Scientist: The surface this nanobody covers is a mostly helical patch on a carrier domain-containing protein from candidate phyla bacteria. The target reads: MQRGILKLTNDEVKELLNHFNLENHKDTPLGNKLGSIDLNLSEVEILLSEDEVETIMDEIGIPVGNITMDSLIQKLSNFMMTLRS

The starting nanobody reads: EVQLVESGGGLVQPGGSLRLSCAASDYTFGILAMGWYRQAPGKGREFVAAINSLDDTTYADSVKGRFTISRDNSKNTVYLQMNSLRAEDTAVYYCAALTYRNWRGEYWGQGTQVTVSS

Predicted starting complex, target first:
């Protein structure tokens, strides 16, 4: 299982958390990681596996057409490519 | 189902250059990202480069500064410009794509052989 570090800005993390249902993932490593992010940091680094990225992408769904969500989805897409091999 | 067709592989001397192309067709959702992987004989497949629909690029450390990924304005075709080729770049190169809303599926081309040999 390949893992990597994804770097997101504070705004991208907030947008992710607006769309990720933490209640559906409570008591999981992914839910615990996302739920414990320090939102005071300007940039956040998150260690994620391919399966965790896929789960995030499933939860955030169709972009709502804002610049931050577009940036988040595009970072996730390139990041997923690096984890697949 | 996405169809990916690679081209541009061949035999080249060390220090030489090649340009790979990959055209995508038959996709149900828009293309979110495209990229290249490679597999040398007896080794696992490894990530080479990716480009997304915002033209953000990501490279494996082993190819940074030598390879450049780009796409045309339609995002249906990507290119891999490979410069300063080395023997260790010898591999079958595979194009891959992620479609919008179907990121659990991987779409791969048939591969194109790149051989770097004196």
């Amino acid at each position: 299982m390949q893992r990597g570090i994804l770097k997101l800005t504070n705004d991208e993390v907030k947008e992710l958390l607006n769309h990720f249902n933490l209640e559906n993932h409570k008591d999981t490593p992914l839910g615990n990681k996302l739920g414990s992010i320090d939102l005071n940091l300007s940039e956040v680094e998150i260690l994620l596996s391919e399966d965790e990225v896929e789960t995030i992408m499933d939860e955030i769904g169709i972009p709502v057409g804002n610049i931050t969500m577009d940036s988040l989805i595009q970072k996730l897409s390139n990041f997923m490519m690096t984890l697949r091999s | 189902e996405v169809q990916l067709v690679e081209s541009g592989g061949g035999l080249v001397q060390p220090g030489g250059s090649l340009r790979l192309s990959c055209a995508a067709s038959d996709y149900t959702f828009g293309i979110l990202a495209m990229g290249w992987y490679r597999q040398a004989p007896g080794k696992g497949r490894e990530f080479v480069a990716a480009i997304n629909s915002l033209d953000d690029t990501t490279y494996a450390d082993s190819v940074k500064g030598r390879f450049t990924i780009s796409r045309d304005n339609s995002k249906n075709t990507v290119y891999l410009q490979m410069n300063s080729l080395r023997a260790e770049d010898t591999a079958v190169y595979y194009c891959a794509a992620l479609t919008y809303r179907n990121w659990r599926g991987e779409y791969w081309g048939q591969g194109t052989q790149v051989t770097v040999s004196s």

Colleague: Both chains are numbered sequentially, without an antibody scheme. Every structure and outcome here is computed, with no measured affinity behind it. Each mutant is compared with the template, the best design so far.

Scientist: Take I51H, W103Y and R104Y. I51 grazes target N78, W103 contacts target M57, D58 and R84, and R104 forms salt bridges with target E54 and D58. Do these mutations strengthen the hold?

Colleague: No, predicted binding gets far weaker, and no reliable pose emerges. Tyrosine at 104 cannot supply the positive charge those acids pair with, a plausible cause, though three things change together.

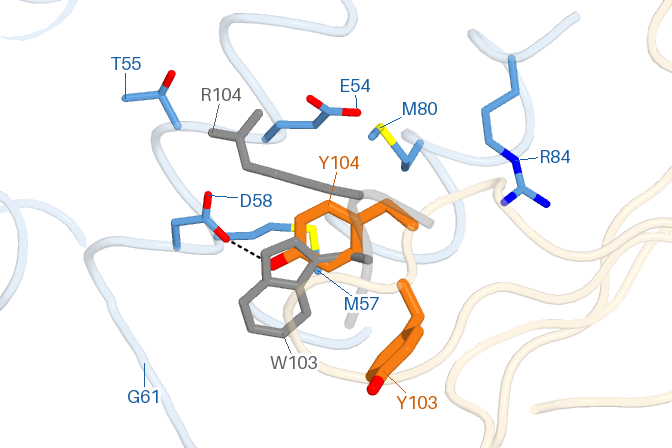
W103Y and R104Y near target E54, M57, D58 and R84, with old side chains gray, new ones orange and target residues blue. In every panel, a dashed line is a polar contact in that particular model; the description keeps to bonds found in a majority of the models.

Scientist: Is binding diminished with I51H, R101I and R104F? The added position, R101, rests against target I62.

Colleague: Yes, the predicted loss is large, with no trustworthy placement. Phenylalanine also removes the charge at 104, but I51H recurs too, so either could be responsible.

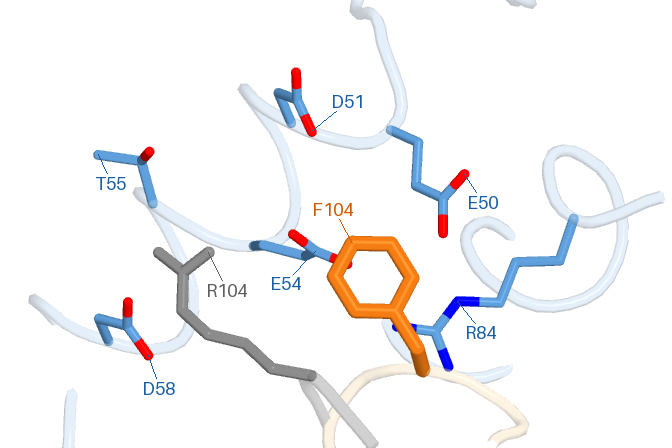
R104F overlaid on the template's pose, near target E54, D58 and R84.

Scientist: Would you expect L32F, D56E and W103Y to help? L32 lies against target I73 and S77, D56 makes a backbone hydrogen bond to target N78, and W103 sits on target M57 and D58.

Colleague: No, together they should hinder engagement badly. The binder finds no dependable pose. Phenylalanine may crowd the helix at 32, but this mutant cannot separate the three.

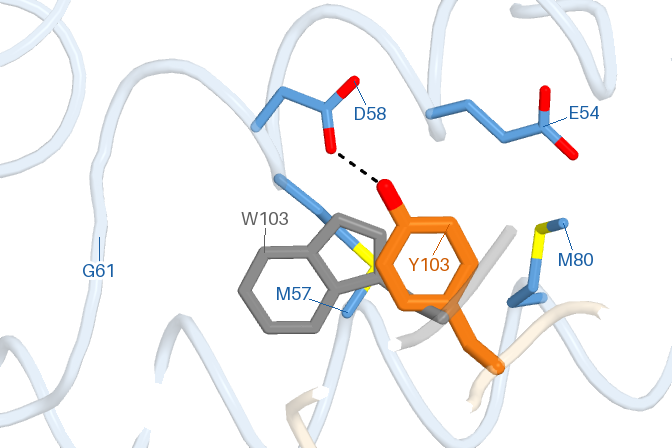
W103Y near target M57, D58 and G61.

Scientist: A33 and G35 both skim target M81, and A33 also skims target S77 and N78. Do A33S and G35M tighten the grip?

Colleague: No, modelled binding is much weaker and the pose is uncertain. Methionine may need room that glycine leaves for target M81, or serine may be too polar there.

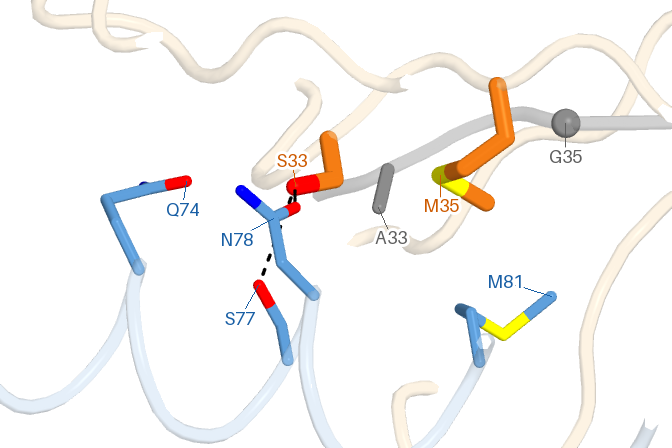
A33S and G35M near target S77, N78 and M81.

Scientist: A50 touches target M81, and L98 touches target S77, M80 and M81. Is binding reduced by A50I with L98V?

Colleague: Yes, sharply, in the prediction, and no convincing complex forms. Both remain hydrophobic, so shape is the likelier problem: isoleucine adds bulk, while valine has less reach.

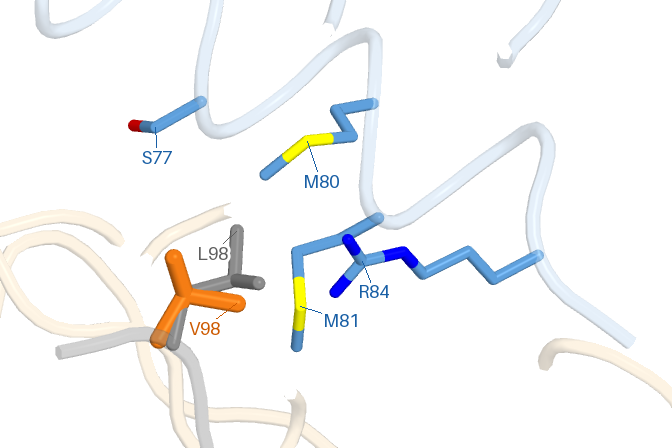
L98V near target S77, M80 and M81.

Scientist: Should G35K and E106I aid engagement? G35 is beside target M81, while E106 forms a salt bridge with target R84 but sits near the like charge of target E50.

Colleague: No, they should hinder it severely, leaving no credible pose. Lysine puts length and charge beside a greasy methionine, which may outweigh any relief of repulsion at 106.

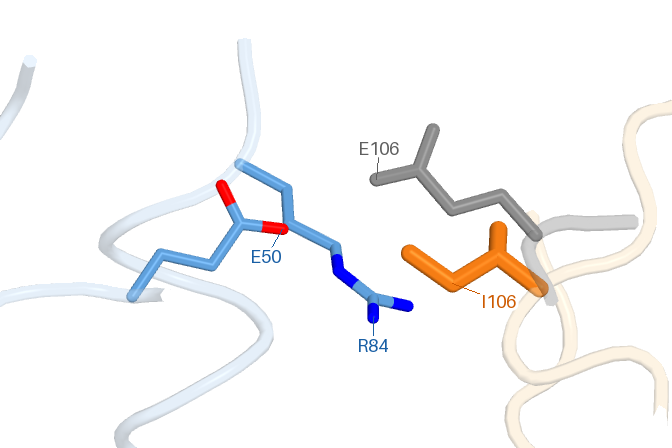
E106I overlaid on the template's pose, near target E50 and R84.

Scientist: L32 contacts target I73 and S77, M34 brushes target M81, and S53 hydrogen-bonds to target Q74. Do L32I, M34R and S53R strengthen binding?

Colleague: No, predicted binding gets weaker, although a pose survives. I32 loses target I73, R34 still only brushes target M81, and R53 keeps the backbone bond to target Q74 but trades the side-chain bond for packing. Binder L54 gains target S71, while R101 leaves target I62. The lost packing and hydrogen bond could both matter.

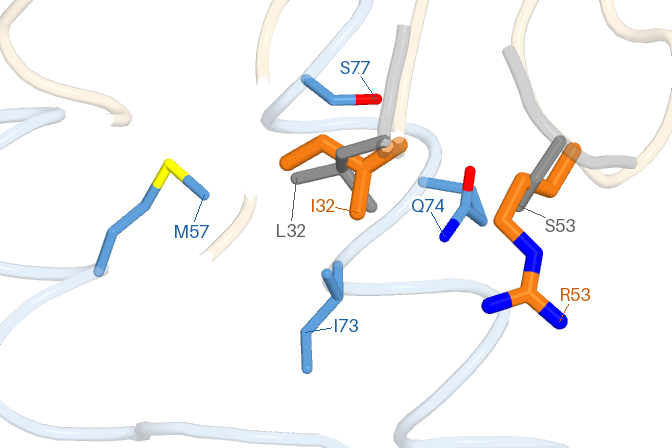
L32I and S53R near target I73, Q74 and S77.

Scientist: Is binding diminished with A50I, Y100R and R104L? The originals contact target M81, P63 and the E54/D58 pair, respectively.

Colleague: Yes, greatly, by the prediction, with no settled placement. Bulk at 50 and lost charge at 104 are both repeat suspects, and Y100R cannot be judged apart from them.

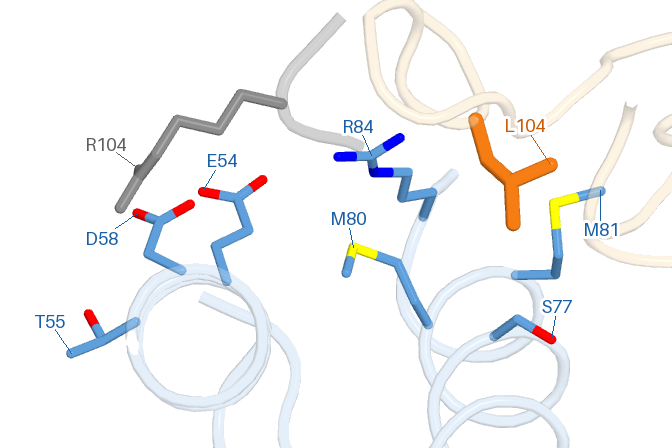
R104L overlaid on the template's pose, near target E54, D58 and R84.

Scientist: Would A50G, R101L and R104E help? These alter the contacts with target M81, I62 and the two acids.

Colleague: No, they should be a major hindrance, and the pose is unresolved. Glutamate at 104 would face two negative charges, and glycine removes the methyl group that touches target M81.

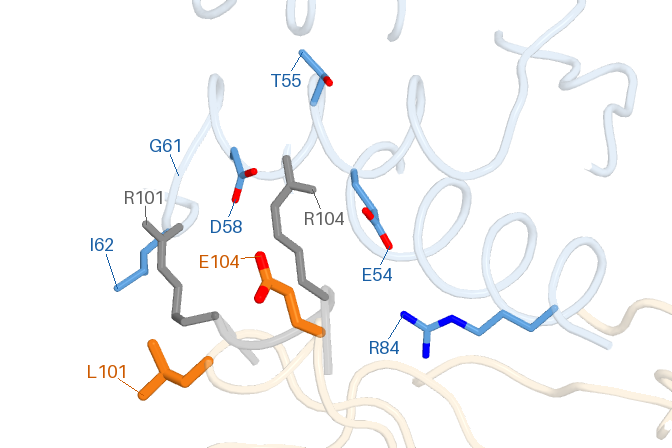
R104E and R101L near target E54, D58 and I62.

Scientist: Do A50N, T57R and R104E improve the hold? T57 has only glancing contact with target N78, and the others again face target M81 and the acids.

Colleague: No, computed binding falls steeply, with no reliable arrangement. Charge reversal is again a likely contributor, and polar asparagine may suit the methionine poorly.

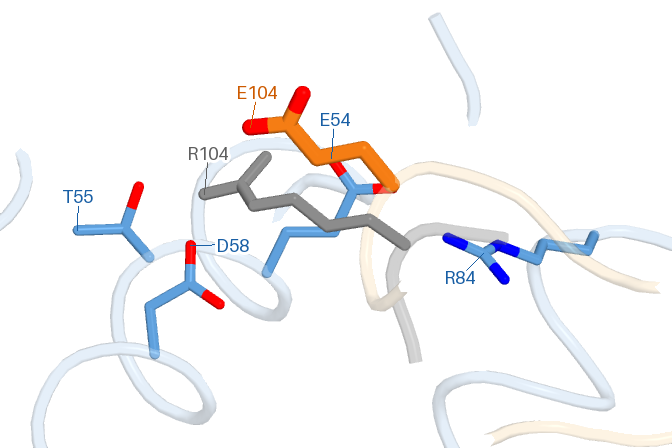
R104E near target E54, D58 and R84.

Scientist: Is binding diminished with S53T, W103Y and E106Q? S53 bonds to target Q74, W103 contacts target M57, D58 and R84, and E106 pairs with target R84 near target E50.

Colleague: No, it is predicted to be enhanced, and this becomes the template. T53 keeps both bonds to target Q74. Y103 retains tryptophan's contacts and adds a bond to the backbone of target D58. Q106 still lies against target R84, shedding both the salt bridge and the repulsion. Binder Y100 takes over target I62 from R101, and L32 loosens from target S77. The extra bond and relieved repulsion may explain the gain. Evidently W103Y is tolerable in the right company.

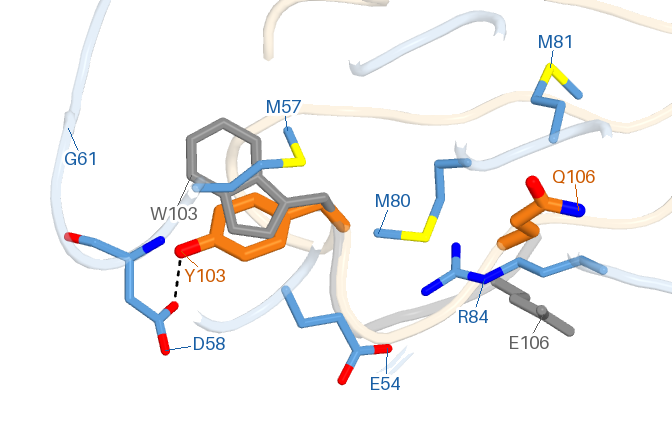
W103Y and E106Q near target M57, D58 and R84.

Scientist: In this template, L32 lightly touches target I73 and its neighbors, N52 contacts target N78 and bonds to the backbone of target Q74, and Y100 meets target I62. Would you expect L32K, N52D and Y100F to help?

Colleague: No, they should hinder engagement greatly, and no dependable pose remains. Aspartate lacks asparagine's hydrogen-bond donor, and lysine brings charge to a partly hydrophobic spot. Either might be costly.

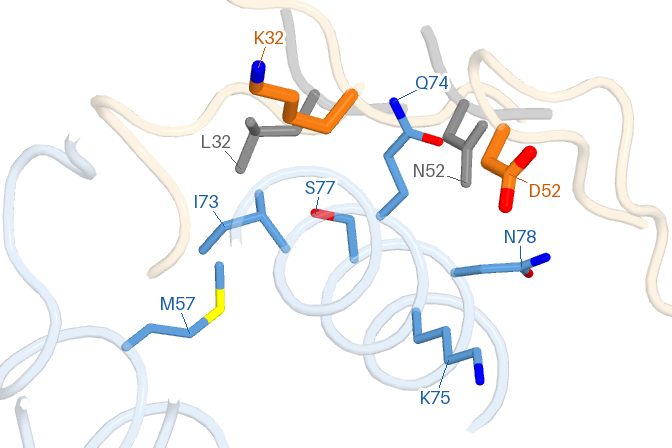
N52D and L32K near target I73, Q74 and N78.

Scientist: L54 rests on target Q74, and D56 bonds through its backbone to target N78. Do L54N and D56E strengthen binding?

Colleague: Yes, predicted binding strengthens, and both join the template. N54 and E56 keep the same contacts, while binder Y103 loses its packing and backbone bond with target D58. The contacts don't explain the gain, though asparagine may suit this polar edge better than leucine.

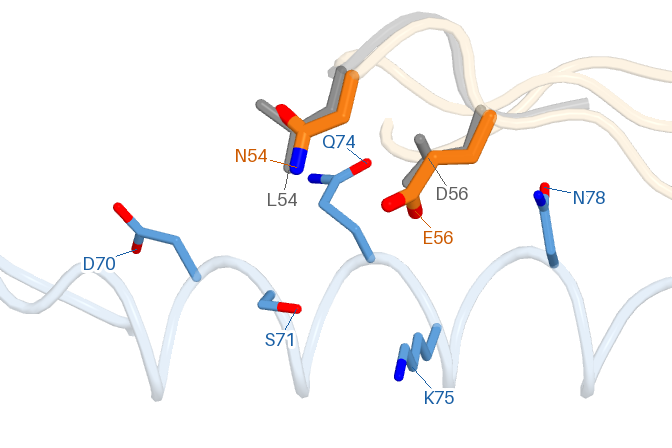
L54N and D56E near target Q74, K75 and N78.

Scientist: A33 now nestles against target S77 and M81, and Q106 against target R84. Is binding diminished with A33Y and Q106W?

Colleague: Yes, heavily, as modelled, with no credible pose. A tyrosine probably cannot fit where alanine meets the helix, and tryptophan adds bulk of its own.

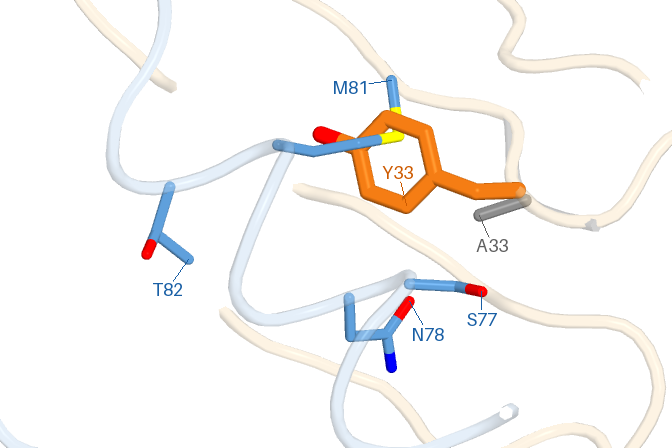
A33Y overlaid on the template's pose, near target S77, N78 and M81.

Scientist: Should L32F with Y103K help? L32 skims target M57, I73, Q74 and S77, while Y103 touches target M57 and bonds to target D58 and R84.

Colleague: No, it should hinder engagement considerably. The binder shifts: F32 packs against target M57, I62 and I73, but K103 holds no stable contact. Despite new contacts from binder I31, A33 and N52, framework Y37 loses target M81 and S85. Extra packing at 32 apparently cannot make up for those lost anchors.

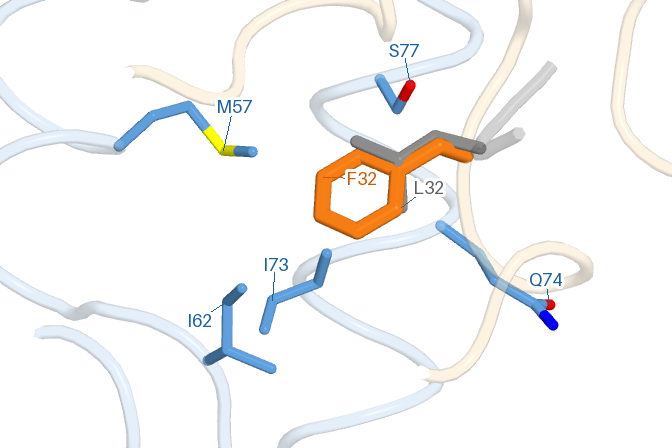
L32F near target M57, I62 and I73.

Scientist: L98 sits on target S77 and M80, and Q106 on target R84. Do L98S and Q106Y firm up the hold?

Colleague: No, predicted binding becomes far weaker, without a trustworthy pose. Serine, like valine, is shorter than leucine and may leave a gap. A ring at 106 could also be at fault.

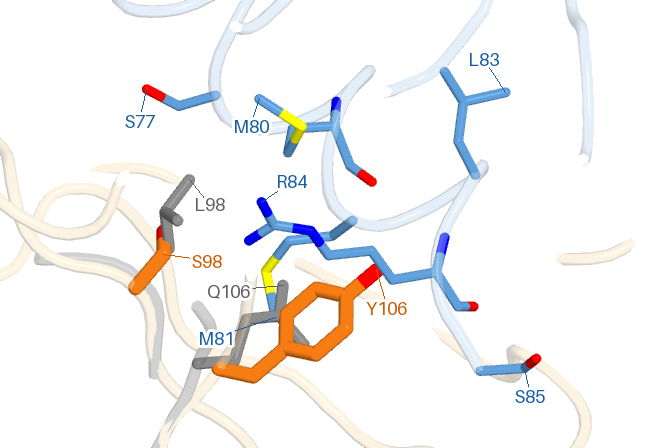
Q106Y and L98S overlaid on the template's pose, near target S77, M80 and R84.

Scientist: T57 grazes target N78, and Y100 contacts target I62. Is binding diminished with T57D and Y100M?

Colleague: No, the prediction has it enhanced, so both are kept. D57 still only grazes target N78, while M100 reaches target M57. Binder L32 regains target I73 and S77, T58 moves from target T82 to N78, and A33 eases off target M81. Flexible methionine may fit this hydrophobic patch better, though neither mutation is isolated.

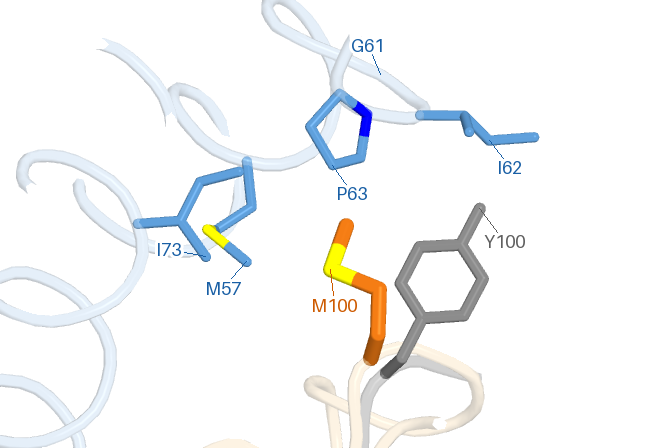
Y100M near target M57, I62 and I73.

Scientist: Which design is best overall?

Colleague: That one, carrying S53T, L54N, D56E, T57D, Y100M, W103Y and E106Q. It is predicted to bind far better than the start, with a confidently modelled interface: EVQLVESGGGLVQPGGSLRLSCAASDYTFGILAMGWYRQAPGKGREFVAAINTNDEDTYADSVKGRFTISRDNSKNTVYLQMNSLRAEDTAVYYCAALTMRNYRGQYWGQGTQVTVSS

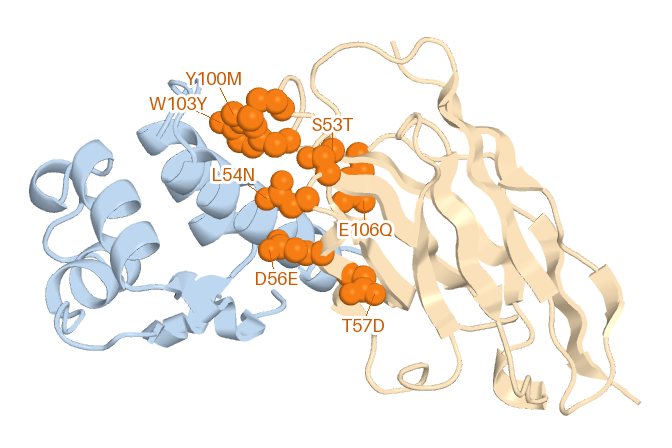
The final complex, with the target pale blue, the binder pale orange and side chains that differ from the start as orange spheres.

Scientist: What does this target want from a binder?

Colleague: The predictions favor a close hydrophobic fit around target M81, from binder Y37, F47, A50 and L98, with small residues at 33 and 35 and leucine at 32. Target Q74 and N78 suit hydrogen bonds from N52, T53 and the backbone at 56. Target M57 takes packing from M100 and Y103, the acidic E54/D58 patch pairs with Y103's hydroxyl and R104's positive charge, and neutral Q106 serves beside target R84.

They disfavor crowding target M81, shortening L98, removing the charge at 104, lysine at 103 and large hydrophobic residues at 106. Since every mutant combines mutations, these preferences remain inferences.